The starting design was a 119-residue nanobody (VHH) directed at a DUF6894 domain-containing protein from Alphaproteobacteria. All structures were computed, and each effect came from comparing predicted interfaces rather than from measurement.

Target sequence: MPRFFFHIRDSDSFEIDPEGVEFDSVEDAIVDAKAAAREMMAEMLRTGQPLDGQRFEIADERGRVIEILPFRSVLNLQ

Starting design: QVQLVESGGGLVQAGGSLRLSCAASGYTVNKLQNGWYRQAPGKERELVAGIGSIAGRLYYADSVKGRFTISRDNAKNTVYLQMNSLKPEDTAVYYCAAIDYGDELYTYWGQGTQVTVSS

Predicted structure:
Amino acid sequence: MPRFFFHIRDSDSFEIDPEGVEFDSVEDAIVDAKAAAREMMAEMLRTGQPLDGQRFEIADERGRVIEILPFRSVLNLQ
Amino acid sequence: QVQLVESGGGLVQAGGSLRLSCAASGYTVNKLQNGWYRQAPGKERELVAGIGSIAGRLYYADSVKGRFTISRDNAKNTVYLQMNSLKPEDTAVYYCAAIDYGDELYTYWGQGTQVTVSS
Repeated sequence: MPRFFFHIRDSDSFEIDPEGVEFDSVEDAIVDAKAAAREMMAEMLRTGQPLDGQRFEIADERGRVIEILPFRSVLNLQ
Repeated sequence: QVQLVESGGGLVQAGGSLRLSCAASGYTVNKLQNGWYRQAPGKERELVAGIGSIAGRLYYADSVKGRFTISRDNAKNTVYLQMNSLKPEDTAVYYCAAIDYGDELYTYWGQGTQVTVSS
């Protein structure tokens, strides 16, 4: 199974995923990343951490970014 | 300049606990990705626990999940590793690390602290 790495970037920082997770497809990896973004934003709100343009950069085993998922894109805001 | 100084290692019996500390200087601990690594004799250095700079994402090796906890105290500029339910297999030199993602990836290392778990 391909392994995908879920790096996190914001305006001035970058956080590498050192382990990655295996999924059958990039589409499955994106579904998982959306769920993870929701959970992380919930914790950031609980702790008072700002929602400051964070996004996943989903990379393959060669380090190529194949998808970018802004955390805020998973919110249902009016 | 970045410096990392580990402390808290020692000899402990199986089932016991230790808390490792990593005093950081030359950077603020919440600005870089921090981690604890360990190296047992004859083995490669392995990542044990990590804490992210952006979302505070926690990472643990499968062998330590549920027993070890990484944390940081921004006021003291210190990263901790709480090690509970220690096993002889946890015997290793433990290293604190800070990962800087400037123009290039660079990892800063501490000197290491020995943890020995006897049965």

Numbering is sequential along each chain, not by an antibody scheme. The nanobody lay along the target's S13–E15 strand and the loop after it. In CDR2, the backbones of S53, I54 and A55 hydrogen-bonded to target E15, R57 formed a salt bridge with it, and Y59 rested on target P18. Q33 in CDR1 met target E15 and I16, while Y101 in CDR3 covered target F14 and I16. Framework L47 touched target P18, and framework D62 sat near the like-charged target E19.

## I54→W/A55→L

With I54→W/A55→L, predicted binding deteriorated versus the parent sequence, the best design so far. I54 had nestled against target I8–D10 and S13–E15, with backbone hydrogen bonds to target E15 and Q49. The variant had no reliable placement. The added bulk may have crowded CDR2, though neither mutation was isolated.

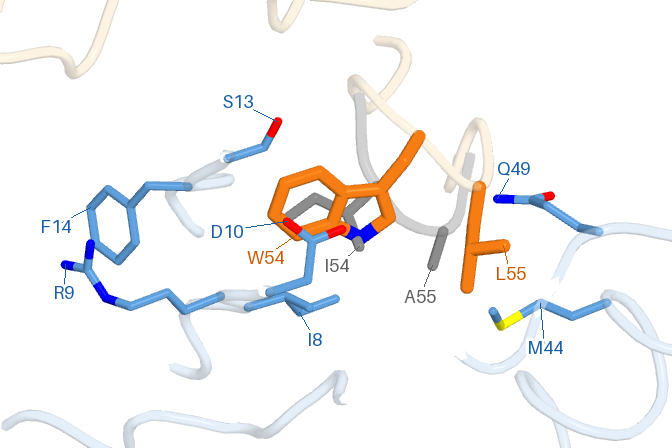
I54→W/A55→L laid onto the parent pose near target I8, F14 and Q49, with old side chains gray, new ones orange and target residues blue. In every panel, a dashed line is a polar contact in that particular model; the text goes by what most predictions agree on, which may be fewer bonds.

## S53→G

The S53→G variant was predicted to lose affinity. S53 had bonded to target E15 through its backbone, and the model could not confidently dock the glycine version. Glycine retains those backbone atoms, so extra loop flexibility is a plausible cause.

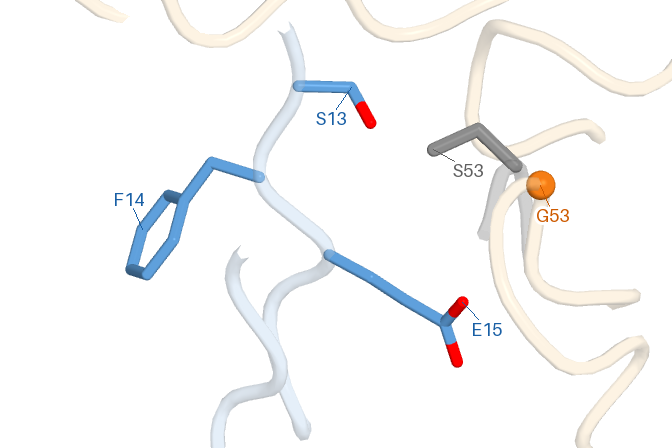
S53→G beside target S13, F14 and E15.

## Q33→E

Once Q33→E was in the sequence, computed affinity was lower. Q33 had leaned on target E15 and hydrogen-bonded to the target I16 backbone, but the variant's pose was uncertain. Glutamate lacks the amide's hydrogen-bond donor and would put negative charge beside an acidic residue.

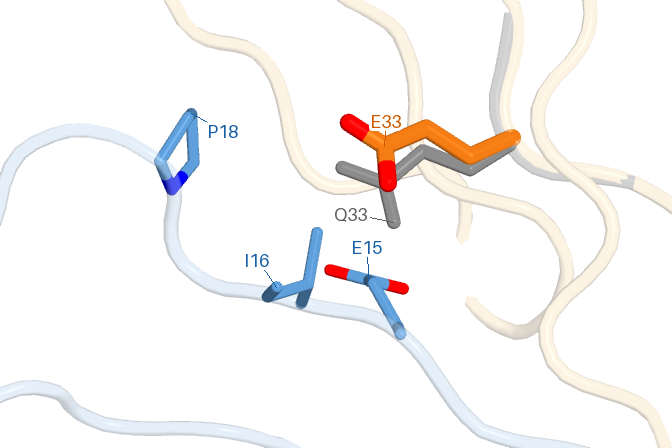
Q33→E overlaid on the parent pose, with target E15, I16 and P18.

## R57→N

Modelled with the target, R57→N was seemingly a much weaker binder. Besides pairing with target E15, arginine had bonded to the target F6 backbone and lain against target I8 and M40. No dependable pose remained, probably because asparagine offers neither the reach nor the charge.

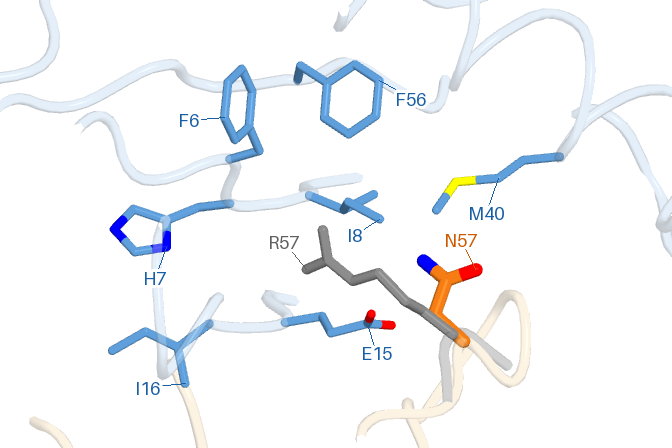
R57→N superimposed on the parent pose among target F6, I8, E15 and M40.

## G52→N

For G52→N, the predicted interface bound far worse. This CDR2 glycine had only grazed target E15, yet the variant found no convincing position. There may be little room for a side chain here.

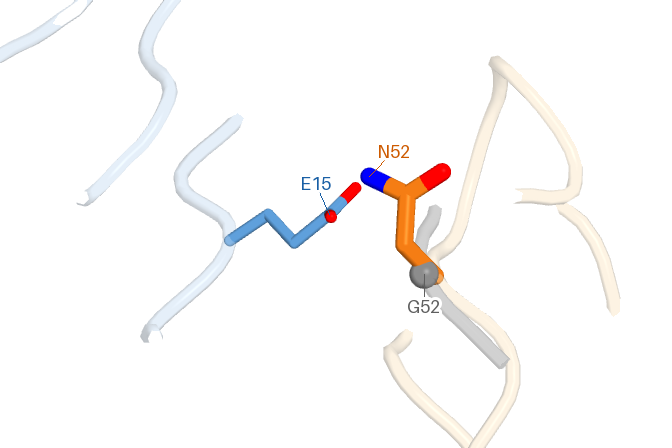
G52→N placed on the parent pose beside target E15.

## G52→S

With G52→S, modelled binding fell sharply versus the parent sequence. Even a small serine in place of the glycine skimming target E15 left the docking unresolved. This suggests tight space, or a backbone shape that favors glycine.

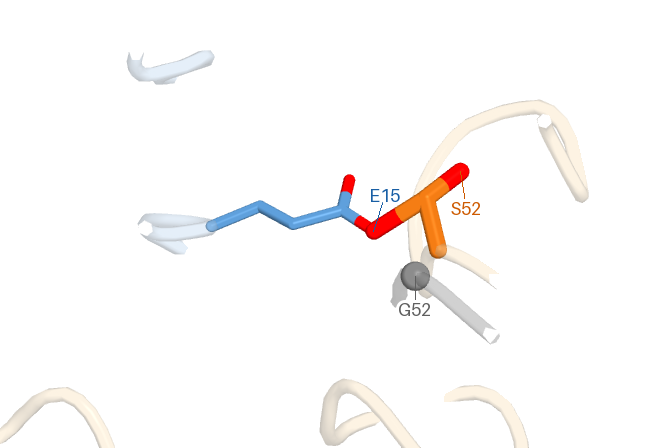
G52→S next to target E15.

## Y59→H

The Y59→H variant gained a great deal of predicted affinity. Tyrosine had rested on target P18, whereas histidine lay along target D17, P18 and E19 and hydrogen-bonded to E19. Its smaller, polar ring apparently suited this acidic loop.

The rest of CDR2 shifted too. S53 gained a side-chain hydrogen bond to target E15 and a backbone one to target Q49, while I54 left target R9, D10 and S13 and reached helical M40. This design became the parent sequence.

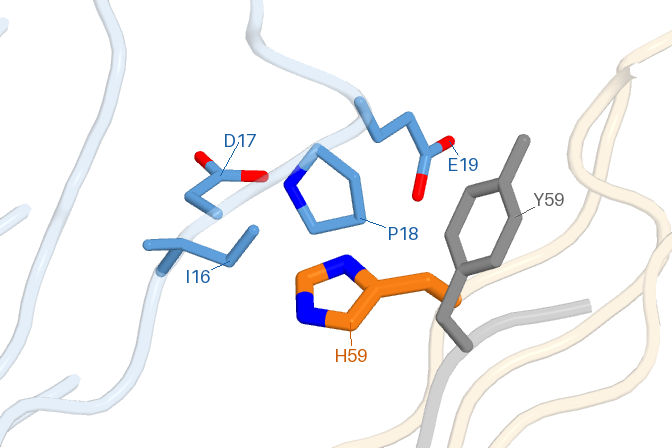
Y59→H against the target's I16–E19 loop.

## Y101→I

With Y101→I in place, expected affinity was much lower. Tyrosine had lain on target F14. Isoleucine touched both F14 and I16, and binder I99 and L105 also met target I16. However, S53 lost its newly gained bonds and I54 lost target M40. The aromatic ring may help hold the orientation that seats CDR2.

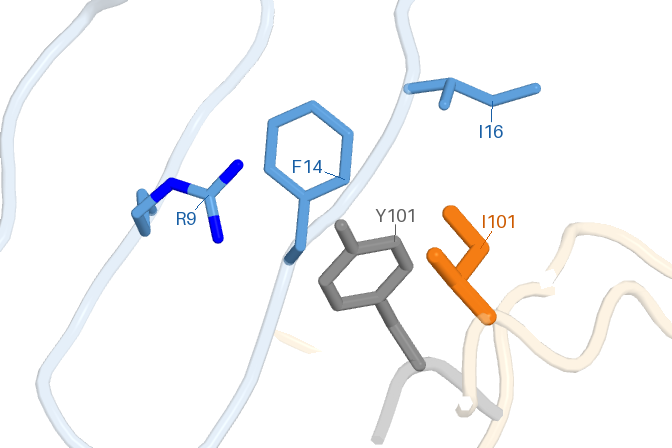
Y101→I near target R9, F14 and I16.

## S53→N/R57→N

In the modelled complex, S53→N/R57→N looked like a far weaker binder. Both original side chains had engaged target E15, and without them no trustworthy pose emerged. R57→N had already been damaging alone, so the contribution of S53→N is unknown.

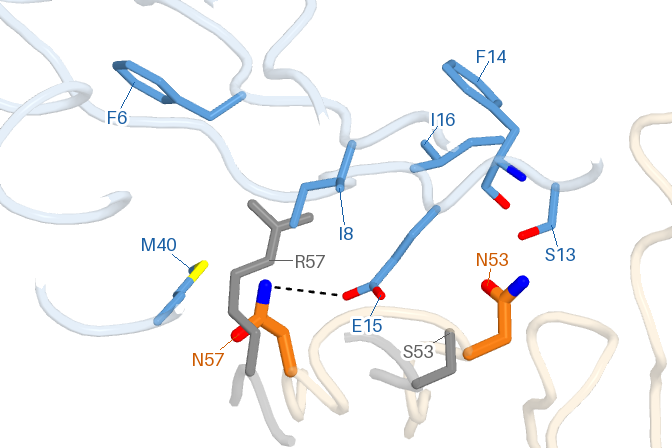
S53→N/R57→N with target F6, I8, E15 and M40.

## I99→L/T107→D

For I99→L/T107→D, both in CDR3, the computed interface bound better. I99 had only brushed target I16, while leucine settled against it, and Y101 gained a backbone-to-backbone hydrogen bond with target F14. Position 107 made no lasting target contact before or after. Leucine's shape may fit this hydrophobic spot better, but the mutations were not tested separately. Both were carried into the new parent sequence.

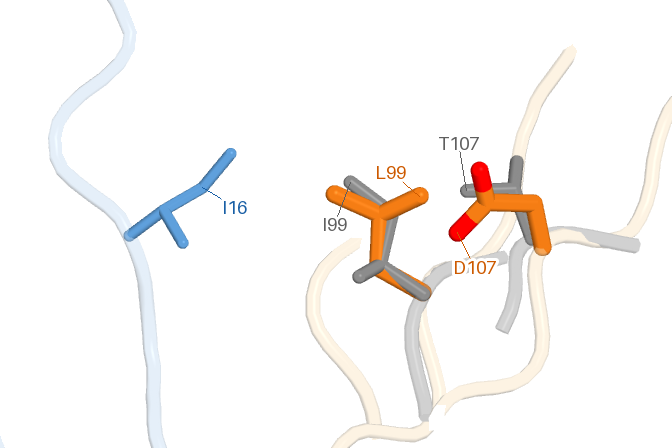
I99→L/T107→D, shown with target I16.

## Q33→I

With Q33→I, predicted binding dropped steeply versus the parent sequence. Glutamine had contacted target E15 and I16 and bonded to the I16 backbone; the isoleucine variant could not be placed with confidence. Like glutamate, isoleucine has no side-chain donor, suggesting that this hydrogen bond matters.

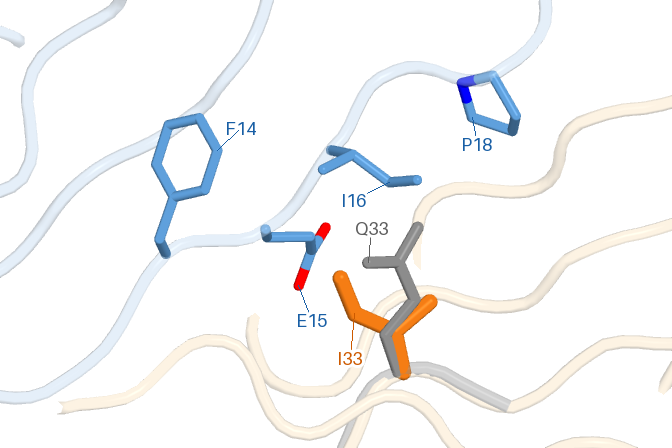
Q33→I laid over the parent pose, with target F14, E15, I16 and P18.

## G52→R/R57→N

The G52→R/R57→N variant lost much of its predicted affinity and had no well-defined pose. An arginine at 52, where glycine had grazed target E15, did not make up for removing the R57 salt bridge. Both positions had already tolerated substitution poorly.

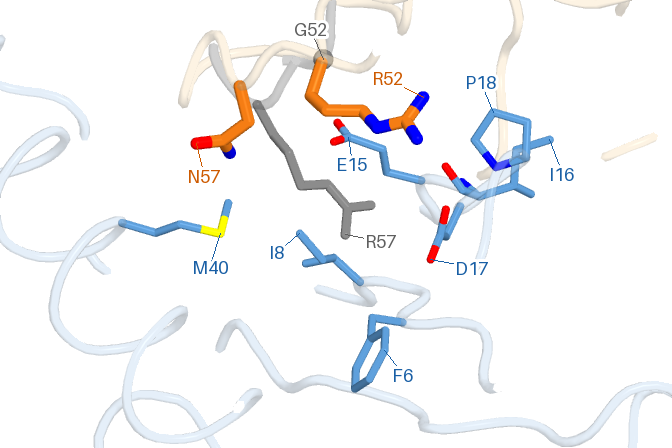
G52→R/R57→N overlaid on the parent pose near target F6, I8, E15 and M40.

## G102→E

Once G102→E was introduced, modelled affinity was lower. This CDR3 glycine had lightly touched target D12 and S13, while glutamate pressed on D12 and hydrogen-bonded to the S13 backbone. Repulsion between the acidic side chains may have outweighed the new contacts.

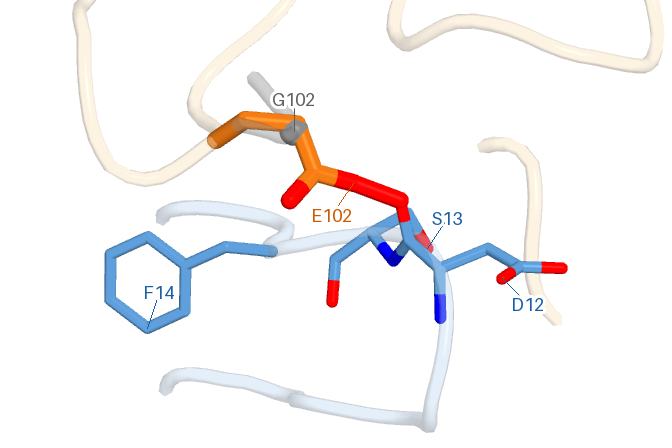
G102→E beside target D12, S13 and F14.

## S53→G/H59→Y

Modelled in complex, S53→G/H59→Y appeared to be a much weaker binder, with no secure placement. The mutations removed serine's hydroxyl bond to target E15 and histidine's bond to target E19. Either loss could have contributed.

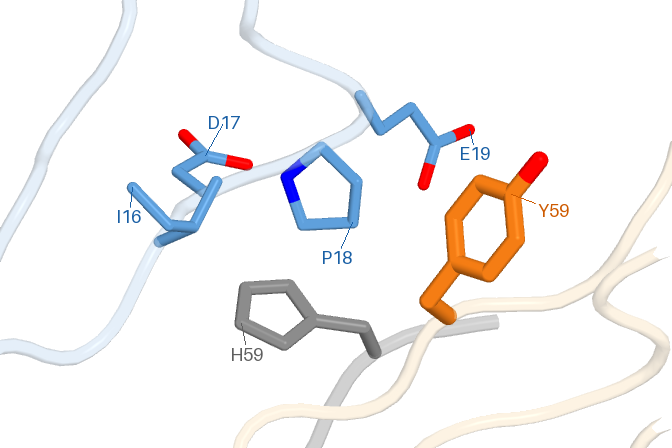
H59→Y with target I16, D17, P18 and E19.

## H59→Y

For H59→Y alone, the predicted interface bound far worse. Tyrosine stayed on target D17 and P18 and hydrogen-bonded to target E15 and the I16 backbone, but histidine's bond to E19 was gone. So were the backbone bonds from binder Y60 to target E19 and from Y101 to target F14. Anchoring E19 apparently mattered more than tyrosine's new bonds.

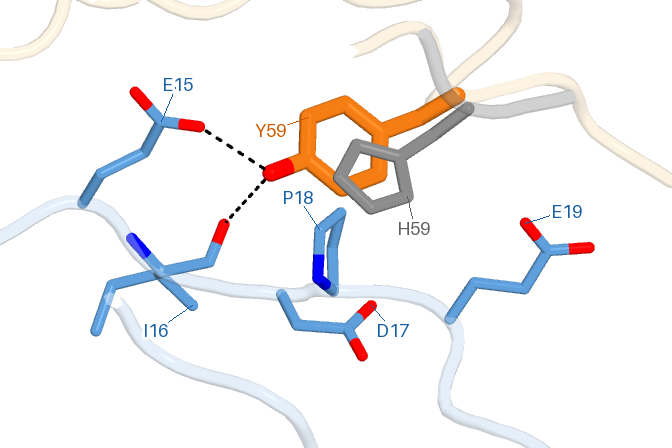
H59→Y alongside target residues E15 through E19.

## H59→L/G102→H

With H59→L/G102→H, computed binding deteriorated greatly versus the parent sequence, and the pose became uncertain. Leucine cannot reproduce histidine's hydrogen bond to target E19, and a ring at 102 might crowd target D12 and S13. Their separate effects are unknown.

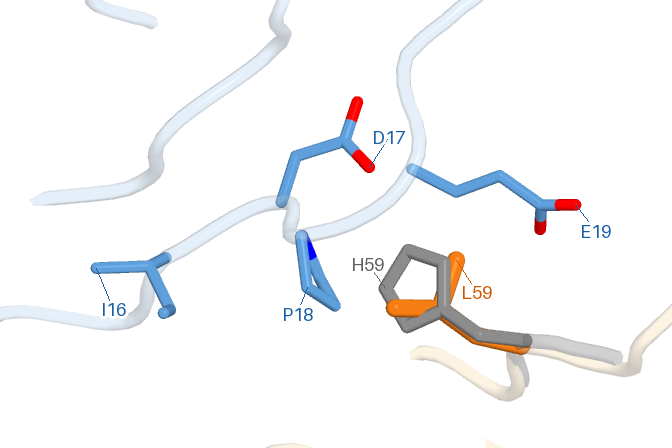
H59→L at the target's I16–E19 loop.

## I54→P

The I54→P variant was predicted to lose affinity heavily and yielded no reliable complex. Isoleucine had packed among target I8, M40, M44 and Q54, with its backbone bonded to target E15. Proline lacks a backbone NH and restricts the loop, so it could disrupt both roles.

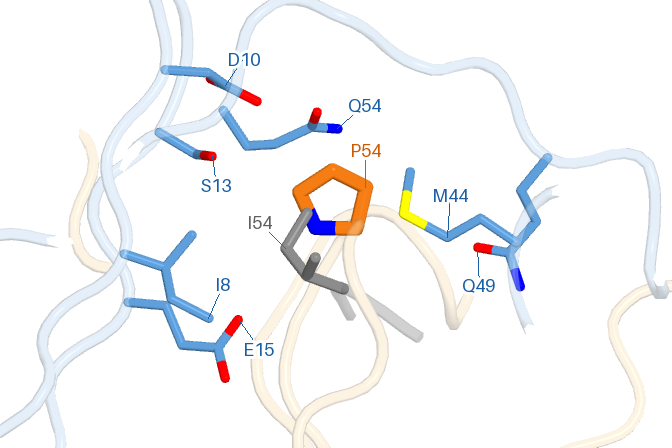
I54→P amid target I8, E15, M44 and Q54.

## What the predictions favor

The best design carried Y59→H/I99→L/T107→D. It had a confidently modelled interface and far better predicted binding than the start.

Final design: QVQLVESGGGLVQAGGSLRLSCAASGYTVNKLQNGWYRQAPGKERELVAGIGSIAGRLHYADSVKGRFTISRDNAKNTVYLQMNSLKPEDTAVYYCAALDYGDELYDYWGQGTQVTVSS

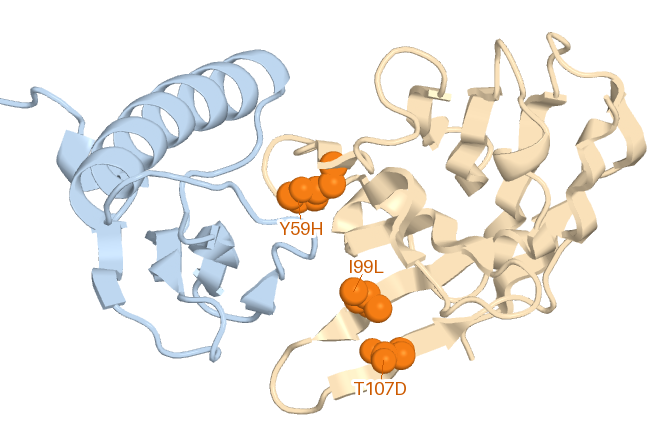
The whole final complex, with the target pale blue, the binder pale orange and side chains that differ from the start as orange spheres.

The predictions favor a binder organized around target E15, with glycine at 52, serine's hydroxyl at 53 and arginine's length and charge at 57. Isoleucine at 54 suits the hydrophobic patch of target I8, M40 and M44, and glutamine at 33 supplies a bond to the target I16 backbone.

On the acidic loop, the models prefer histidine at 59 bonding to target E19, which also engaged the binder's Y60 backbone and formed a salt bridge with K65. Over target F14 and I16, they favor an aromatic tyrosine at 101 and leucine at 99, the latter tested only together with D107.

They argue against side chains at 52, proline at 54, joint enlargement of 54 and 55, and acidic residues at 33 or 102, which face target E15 and D12. Extra local contacts were no help in the models when hydrogen bonds elsewhere in the interface were lost.